Substitutions in a minibinder against ThiS from Saprospira grandis

The target is thiamine biosynthesis protein ThiS from Saprospira grandis; the chain used here may be one domain of it.

Target sequence: MLQDSHTYAIKEPPKLLSSMPNAIQIFLNGQAMSCPQNYSLFQLLQQLKKENEGGLALALNQEVIPKALWANTFLKNQDQVLLITATQGG

Starting minibinder: SIEEDEEKIKAIVEEKISFLENNFAKSDNKLYRKAYIAVGIDALDEVKGSSEIVRKLYEKILDIYENADKPKKELDKDIKDFIEEVRKVLQ

Structure prediction before any mutation:
């Protein structure tokens, strides 16, 4: 296959999760989603537009991951990610 | 400016400390409780170089995190005392 902008045109949508060679499946708060291989927890937060949000925590496979480690903690297929956000007052 | 950046940092730290305060004692789930402590660690990590007393607070919350398997009542007290100390220093 070929060039980025010219080959995506038109056809069927890419076979999302199961057919992309570099995609993995993870679970965010129990919901399956696709992300690139070697995605970090920080990149996941960027995709969710929460990288600058205060009052959130991340756990990966039942292990809490401090913010200092988010950029260097990389997701693997079938990882269970728990995103804990502020629930006070609202 | 530097003053604006410091004010933003103080606001972020207080937001994280409030998150810890408002959620920790309400939870009985060990994973969530450790997650809330980790938010406090993140808050102090932002400012650990500002003074020796802040660095000691950072070391204190790391110790609380490492010993988070202790009984809920004891851990709740440790967190409450920690938050009071942080707020005295941030003022």
């Amino acid at each position: 296959m070929l060039q980025d902008s010219h080959t995506y045109a038109i056809k069927e949508p890419p076979k999302l999760l199961s057919s992309m060679p570099n995609a993995i499946q993870i679970f965010l708060n129990g919901q399956a989603m696709s992300c690139p291989q070697n995605y970090s927890l920080f990149q996941l937060l960027q995709q969710l537009k929460k990288e600058n949000e205060g009052g959130l925590a991340l756990a990966l496979n039942q292990e809490v991951i401090p913010k200092a480690l988010w950029a260097n903690t990389f997701l693997k297929n079938q990882d269970q990610v728990l995103l804990i956000t502020a629930t006070q007052g609202g | 400016s530097i003053e604006e950046d410091e004010e933003k940092i103080k606001a972020i730290v207080e937001e994280k400390i409030s998150f810890l305060e408002n959620n920790f004692a309400k939870s009985d789930n060990k994973l969530y409780r450790k997650a809330y402590i980790a938010v406090g660690i993140d808050a102090l990590d932002e400012v650990k170089g500002s003074s020796e007393i802040v660095r000691k607070l950072y070391e204190k919350i790391l110790d609380i995190y490492e010993n988070a398997d202790k009984p809920k009542k004891e851990l709740d007290k440790d967190i409450k005392d920690f938050i009071e100390e942080v707020r005295k220093v941030l003022q």

Both the structures and the binding outcomes described below are computed, the outcomes by scoring interfaces that a model generated, and nothing here has been measured.

1. What happens when I2P is made near the start of the binder's helix 1? Predicted binding is essentially unchanged, so the starting design remains the best design so far. Neither I2 nor P2 has a steady contact with the target. Elsewhere, the binder's L31 gains packing on the target's L82, while the binder's E46 loses its salt bridge with the target's K67. Position 2 seems too far from the interface to matter much by itself.

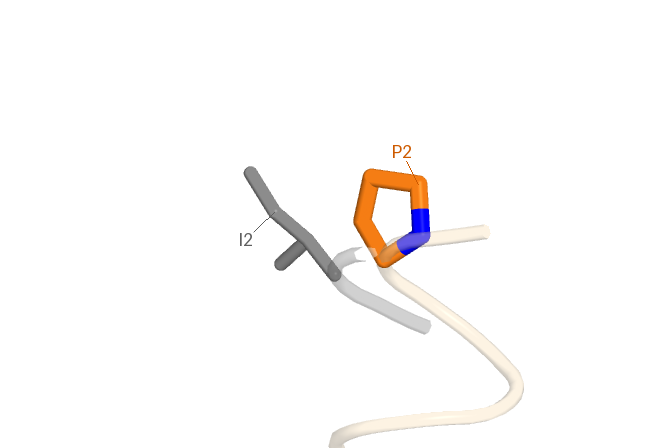
I2P, with the old side chain in gray and the new one in orange; no target residue (blue in these close-ups) is near enough to be drawn. Each close-up shows one of several predicted models, with close polar atoms joined by dashes; the text follows the consensus of the predictions, so the two can differ.

2. What do F19Y/N22D/Y32V/Y36H do together, the first two in helix 1 and the others in helix 2? This design is far less likely to bind, by the model, and is not carried forward. In the best design so far, F19 packs on the target's G55, T85 and A86, Y32 on L82 and I84, and Y36 on I84, while N22 touches nothing steadily. The model gives no reliable placement for the variant, so its new contacts can't be read. Three contact residues change at once, and a likely factor is the loss of aromatic surface at Y32 and Y36, though no single substitution can be blamed.

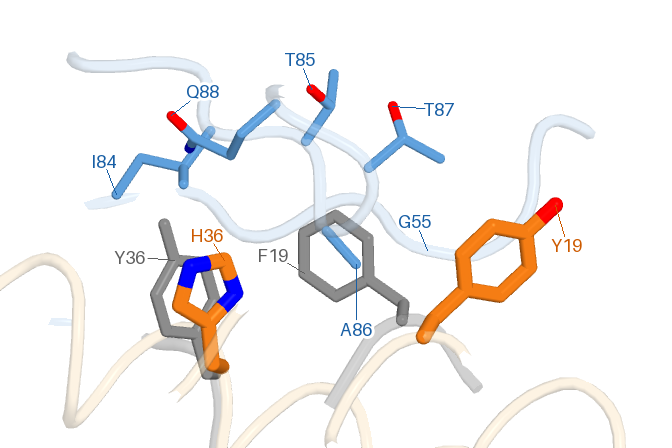
F19Y and Y36H, old side chains gray and new ones orange, with the target's G55, I84, T85, A86, T87 and Q88 in blue.

3. How does the binder respond to E46R, a reversal of charge in helix 2? The substitution underperforms in silico, by a plain margin, and E46 is kept. E46 forms a salt bridge with the target's K67. Arginine is positive, as K67 is, so attraction probably gives way to repulsion. The modelled interface is too uncertain to show where R46 goes.

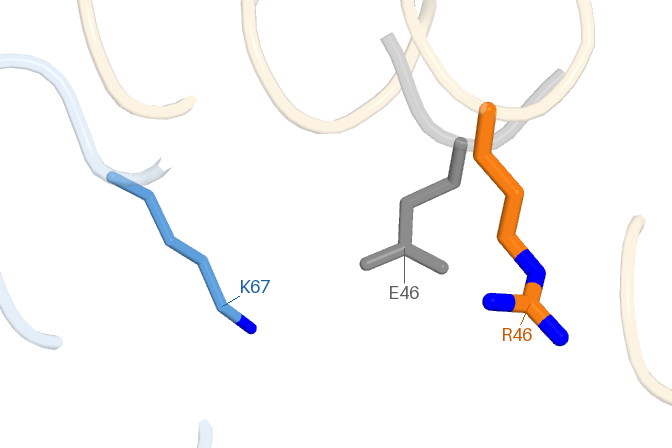
E46R beside the target's K67.

4. What follows from S18K/N22Q/L31I, two substitutions in helix 1 and one in helix 2? Predicted binding is reduced, and the best design so far stays as it was. S18 and N22 have no steady contact with the target, whereas L31 packs on the target's A59 and Q62. Isoleucine is as greasy as leucine but branches at a different point, which may suit this spot less well. With three substitutions and no dependable pose, that remains a guess.

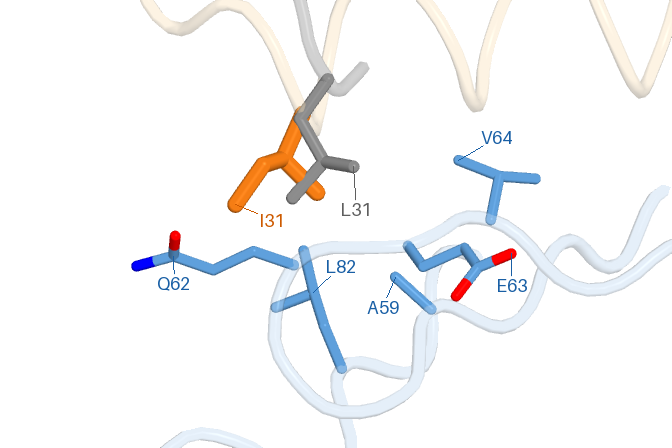
L31I with the target's A59, Q62, E63, V64 and L82.

5. Can helix 1 take K16T while helix 2 takes A35F/V39H? By the model, this combination is much less likely to bind, and none of it is kept. K16 sits close to the target's K67, a like charge; A35 only grazes A57, V64 and I84; V39 packs on A57. No trustworthy arrangement emerges for the variant. Histidine is more polar than valine and may sit poorly against A57, but the three effects are not separated.

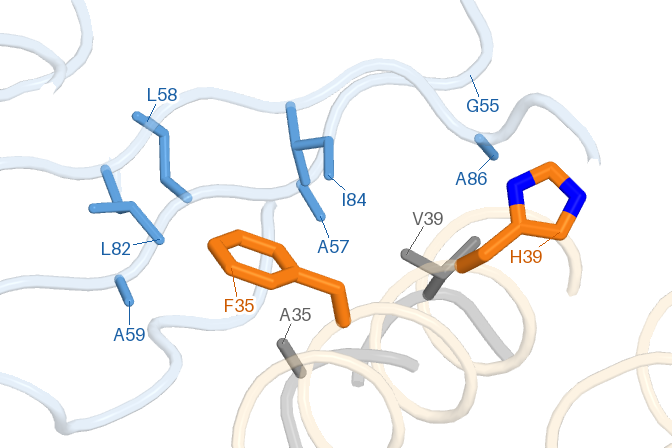
A35F and V39H, with the target's G55, A57, L58, A59, L82, I84 and A86.

6. And what of E15N/D42Q/D45P, with E15 in helix 1 and the two aspartates in helix 2? Predicted binding drops sharply, and the design is set aside. E15 packs on the target's G54, D42 packs on K67 and hydrogen-bonds to its backbone, and D45 has only a faint contact with A68. Glutamine lacks aspartate's negative charge, and proline tends to disrupt a helix, so the binder's own fold may suffer here. Which substitution does the most harm can't be told, and the new contacts are unresolved.

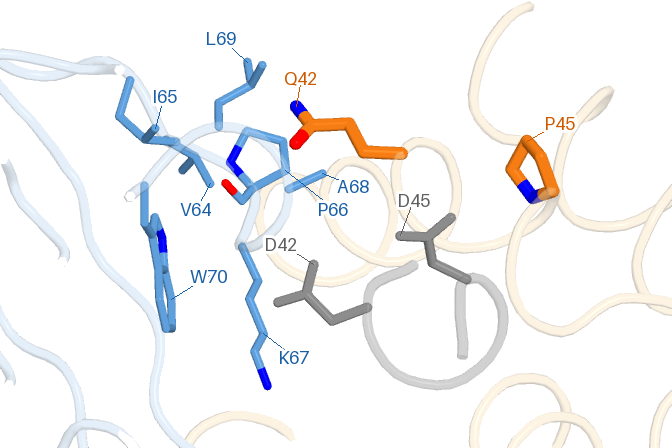
D42Q and D45P laid onto the earlier design's pose, with the target's V64, I65, P66, K67, A68, L69 and W70.

7. What changes with V13L/S27E/A35L, placed in helix 1, a loop and helix 2? The design outperforms the starting one in silico, and all three substitutions are carried forward. Where A35 only grazed the target, L35 packs on A57, L58, A59, V64, L82 and I84. E27 packs on H6 and hydrogen-bonds to it, while position 13 has no steady contact before or after. The pose shifts: K16 gains packing on G55, D42 loses its hydrogen bond to the backbone of K67, and E46 loses its salt bridge with K67. The larger greasy side chain at position 35 probably contributes, though the gain belongs to the set.

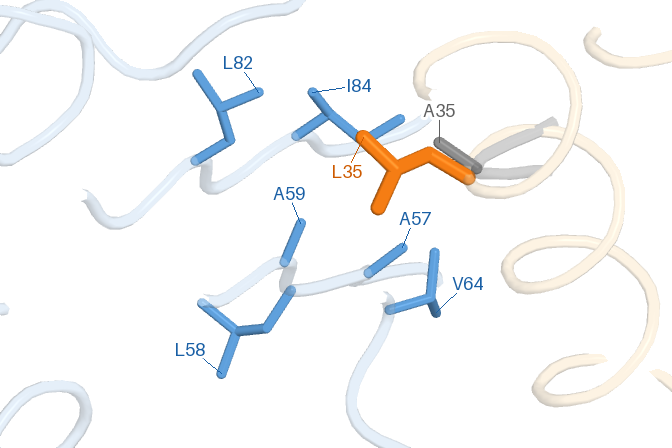
A35L, the old binder laid onto the new pose, with the target's A57, L58, A59, V64, L82 and I84.

8. What does L31F do to the new best design, as a single substitution in helix 2? It makes binding far less likely, by the model, and L31 stays. In this pose L31 packs on the target's A59, Q62 and L82. Phenylalanine is also greasy, but its flat ring is larger and probably fits the space badly. The prediction offers no dependable view of F31's contacts.

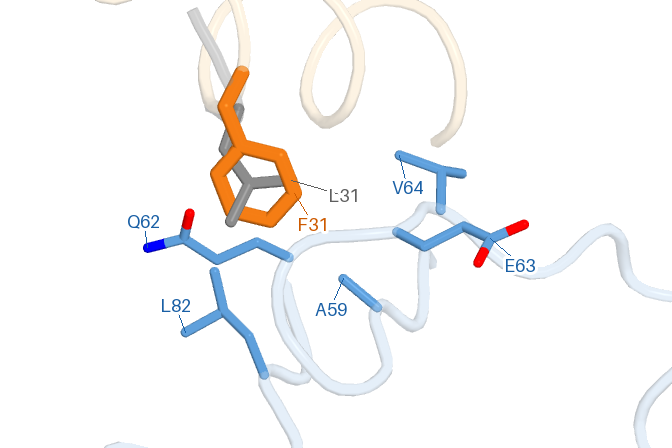
L31F with the target's A59, Q62, E63, V64 and L82.

9. How do K16E/F19Y/L31H fare, two in helix 1 and one in helix 2? Poorly: the design underperforms by a wide margin in silico and is dropped. K16 packs on the target's G55 and A86, F19 on Y8 and A86, and L31 on A59, Q62 and L82. Histidine brings polarity to a position where leucine makes largely greasy contacts, a plausible part of the problem. The three substitutions can't be told apart, and the variant's own contacts are unclear.

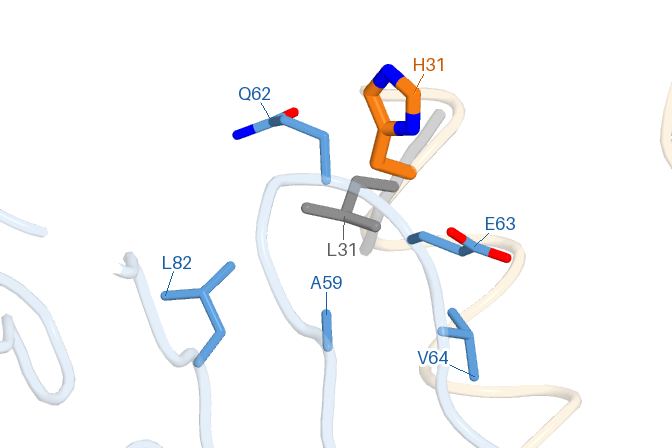
L31H laid onto the earlier design's pose, with the target's A59, Q62, E63, V64 and L82.

10. Does E15K, which reverses a charge in helix 1, alter the result? Hardly: predicted binding is about the same, and E15 is retained. Both E15 and K15 make only a faint contact with the target's T87. Since threonine is uncharged, the sign of the charge here probably counts for little.

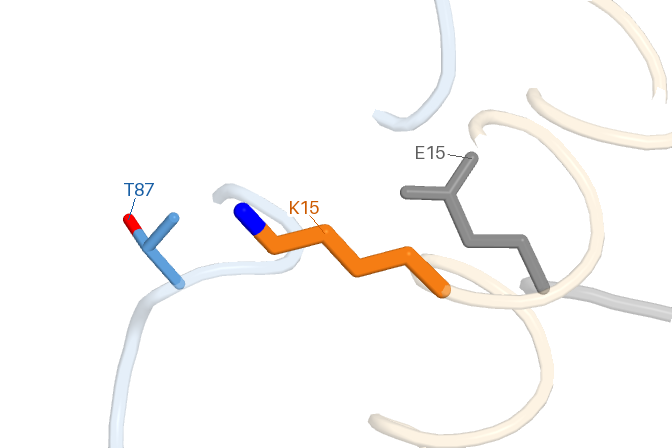
E15K with the target's T87.

11. What if helix 2 takes L35N, a polar side chain in place of a greasy one? Predicted binding is greatly reduced, and L35 is kept. That leucine packs on six target residues: A57, L58, A59, V64, L82 and I84. Asparagine is smaller and polar, so it likely gives up much of this greasy contact. As this is the only change, the loss can be assigned to position 35, even though the new pose is not reliable.

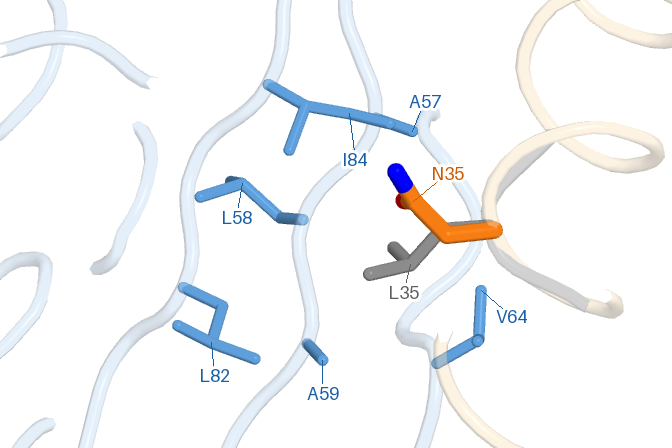
L35N laid onto the earlier design's pose, with the target's A57, L58, A59, V64, L82 and I84.

12. Does tyrosine work at position 31 of helix 2, as L31Y? Not by the model, which makes this design much less likely to bind; the best design so far is unchanged. L31 packs on the target's A59, Q62 and L82. Tyrosine is bulkier than leucine and carries a polar hydroxyl, and either feature could be unwelcome. Where Y31 would settle remains unknown.

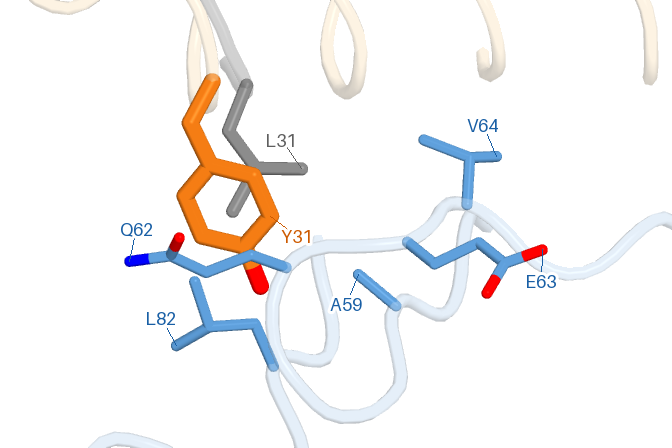
L31Y with the target's A59, Q62, E63, V64 and L82.

13. What is the effect of A38V, a slightly larger greasy side chain in helix 2? Predicted binding is improved, and V38 joins the best design so far. A38 only brushes the target's A57 and V64, whereas V38 packs on A57. The added greasy surface is a reasonable explanation, and with one substitution made, the gain is its own.

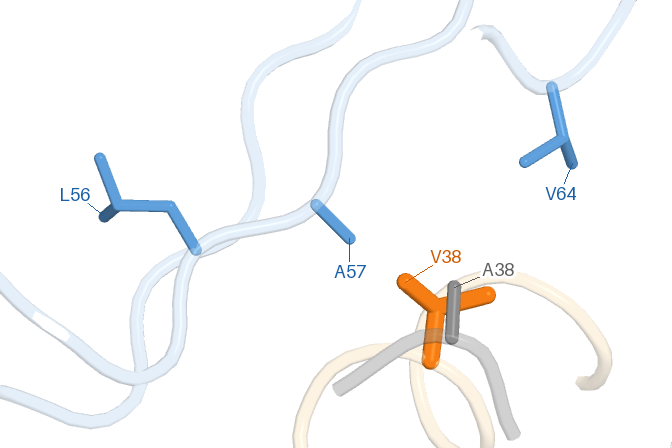
A38V with the target's L56, A57 and V64.

14. Does E15K in helix 1 behave differently now that V38 is in place? It does not: the two designs are predicted to bind about equally well, and E15 stays. E15 lightly touches the target's A86 and T87, and K15 lightly touches T87 alone. With contacts this slight, neither charge seems to find a partner.

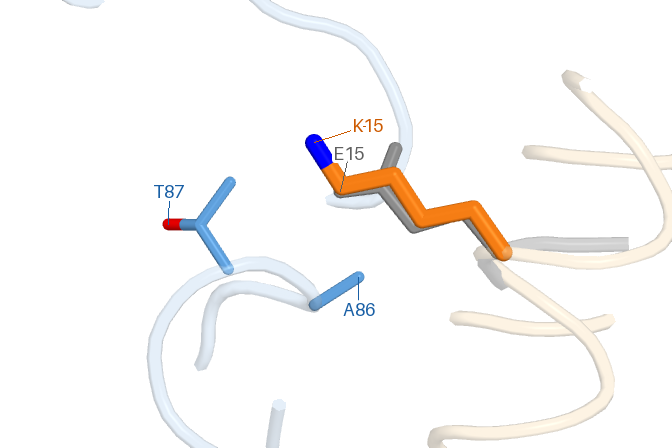
E15K, made in the design carrying V38, with the target's A86 and T87.

15. What do F19W/L35F/D42Y/E46D do, one in helix 1 and three in helix 2? Together they leave the design far less likely to bind, by the model, and none is adopted. F19 packs on the target's I84 and A86, and L35 on A57, L58, A59, V64, L82 and I84. D42 packs on G55, hydrogen-bonds to its backbone and forms a salt bridge with K67, while E46 just reaches G54. Tyrosine can't replace aspartate's negative charge opposite K67, which may be part of the loss. The shares of the four are unknown, and so are their new contacts.

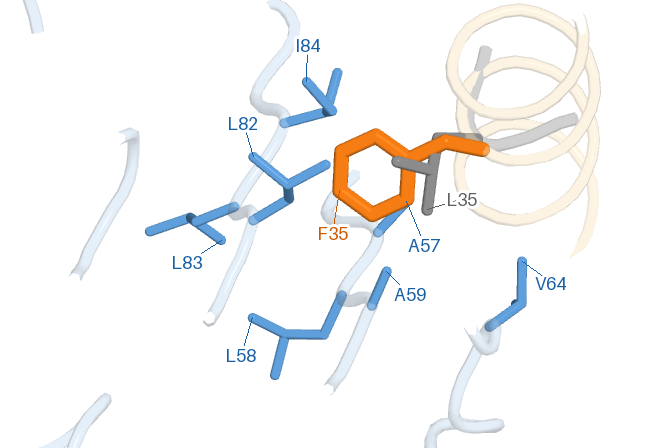
L35F laid onto the earlier design's pose, with the target's A57, L58, A59, V64, L82, L83 and I84.

16. What comes of I2P/N29D/A43I/K60V, spread over helix 1, a loop, helix 2 and helix 3? The design outperforms its predecessor in silico, and all four are carried forward. Positions 2, 29 and 60 have no steady contact with the target before or after. I43 lightly touches G55 and A86, where A43 touched nothing steadily, and K16 no longer packs on G55. These small changes don't account for the gain, which can't be credited to any one substitution.

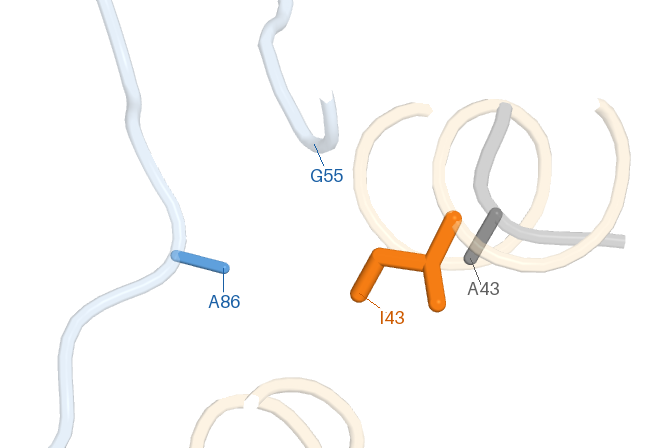
A43I with the target's G55 and A86.

17. How does K16T in helix 1 fare when made alone? It is more likely to bind, by the model, and becomes part of the best design so far. K16 packs on the target's A86, while T16 has no steady contact of its own. Its neighbors rearrange: V39 gains packing on A57 and I43 on A86, though F19 gives up I84. Threonine is smaller and uncharged, which perhaps lets the greasy side chains nearby settle closer.

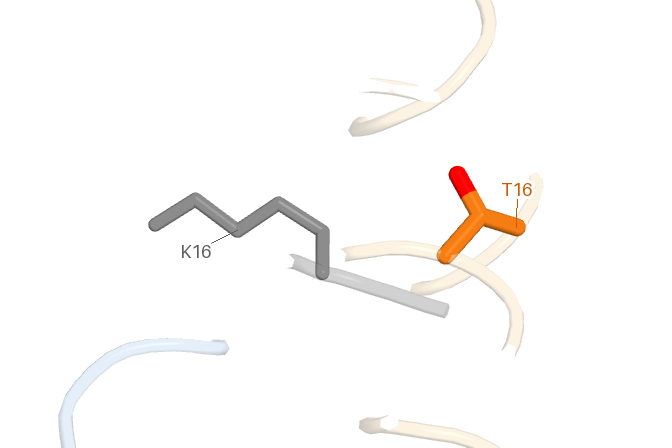
K16T, the old binder laid onto the new pose; no target residue is near enough to be drawn.

18. Is methionine, close to leucine in size and greasiness, acceptable in helix 2 as L31M? The model says no: predicted binding falls steeply, and L31 remains. L31 packs on the target's A59 and Q62, whereas M31 keeps only Q62. Methionine's longer, unbranched chain may fill the space less well, although one lost contact seems small beside so large a drop.

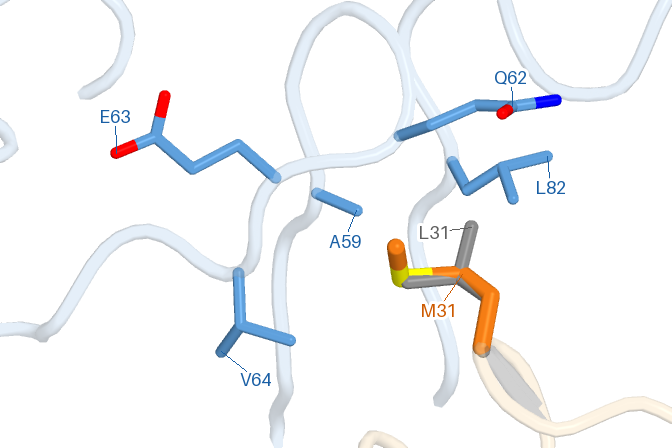
L31M with the target's A59, Q62, E63, V64 and L82.

The best design overall is therefore the one completed by K16T, and its predicted binding is far better than that of the starting design.

Final minibinder: SPEEDEEKIKAILEETISFLENNFAKEDDKLYRKLYIVVGIDILDEVKGSSEIVRKLYEVILDIYENADKPKKELDKDIKDFIEEVRKVLQ

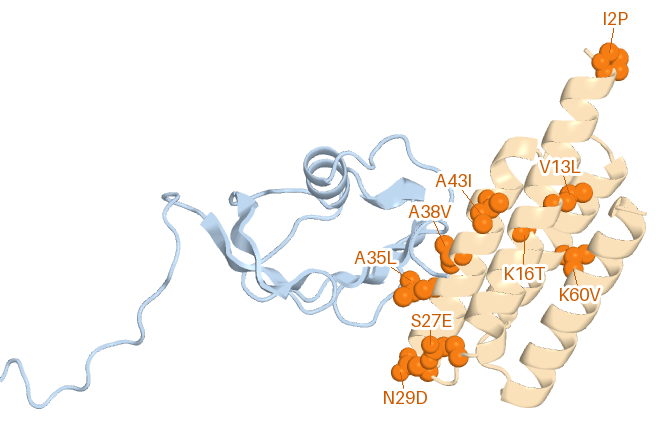
The whole final complex, target in pale blue and binder in pale orange, with the side chains that differ from the start as orange spheres.

What, then, does this target want from a binder? The predictions favor a greasy face on helix 2, set against the target's A57, L58, A59, V64, L82 and I84. Position 35 is central: leucine is favored, asparagine alone is heavily penalized, and phenylalanine appears only in failing combinations. Position 31 favors leucine strictly, since phenylalanine, tyrosine and methionine each fail alone, and isoleucine and histidine fail in company. Valine beats alanine at 38, and isoleucine at 43 arrives with a gain it shares with other substitutions.

Around that face, the predictions favor keeping F19, Y32, Y36 and V39, though their replacements were only ever tried in groups. Near the target's K67 they favor acids: arginine at 46 does worse alone, and D42, which pairs with K67 in the final model, is lost only in failing combinations. At 16, threonine alone improves on lysine, while at 15 glutamate and lysine are equivalent. What the predictions advise against is polar or ill-fitting side chains in the greasy patch, and positive charge at position 46 beside K67.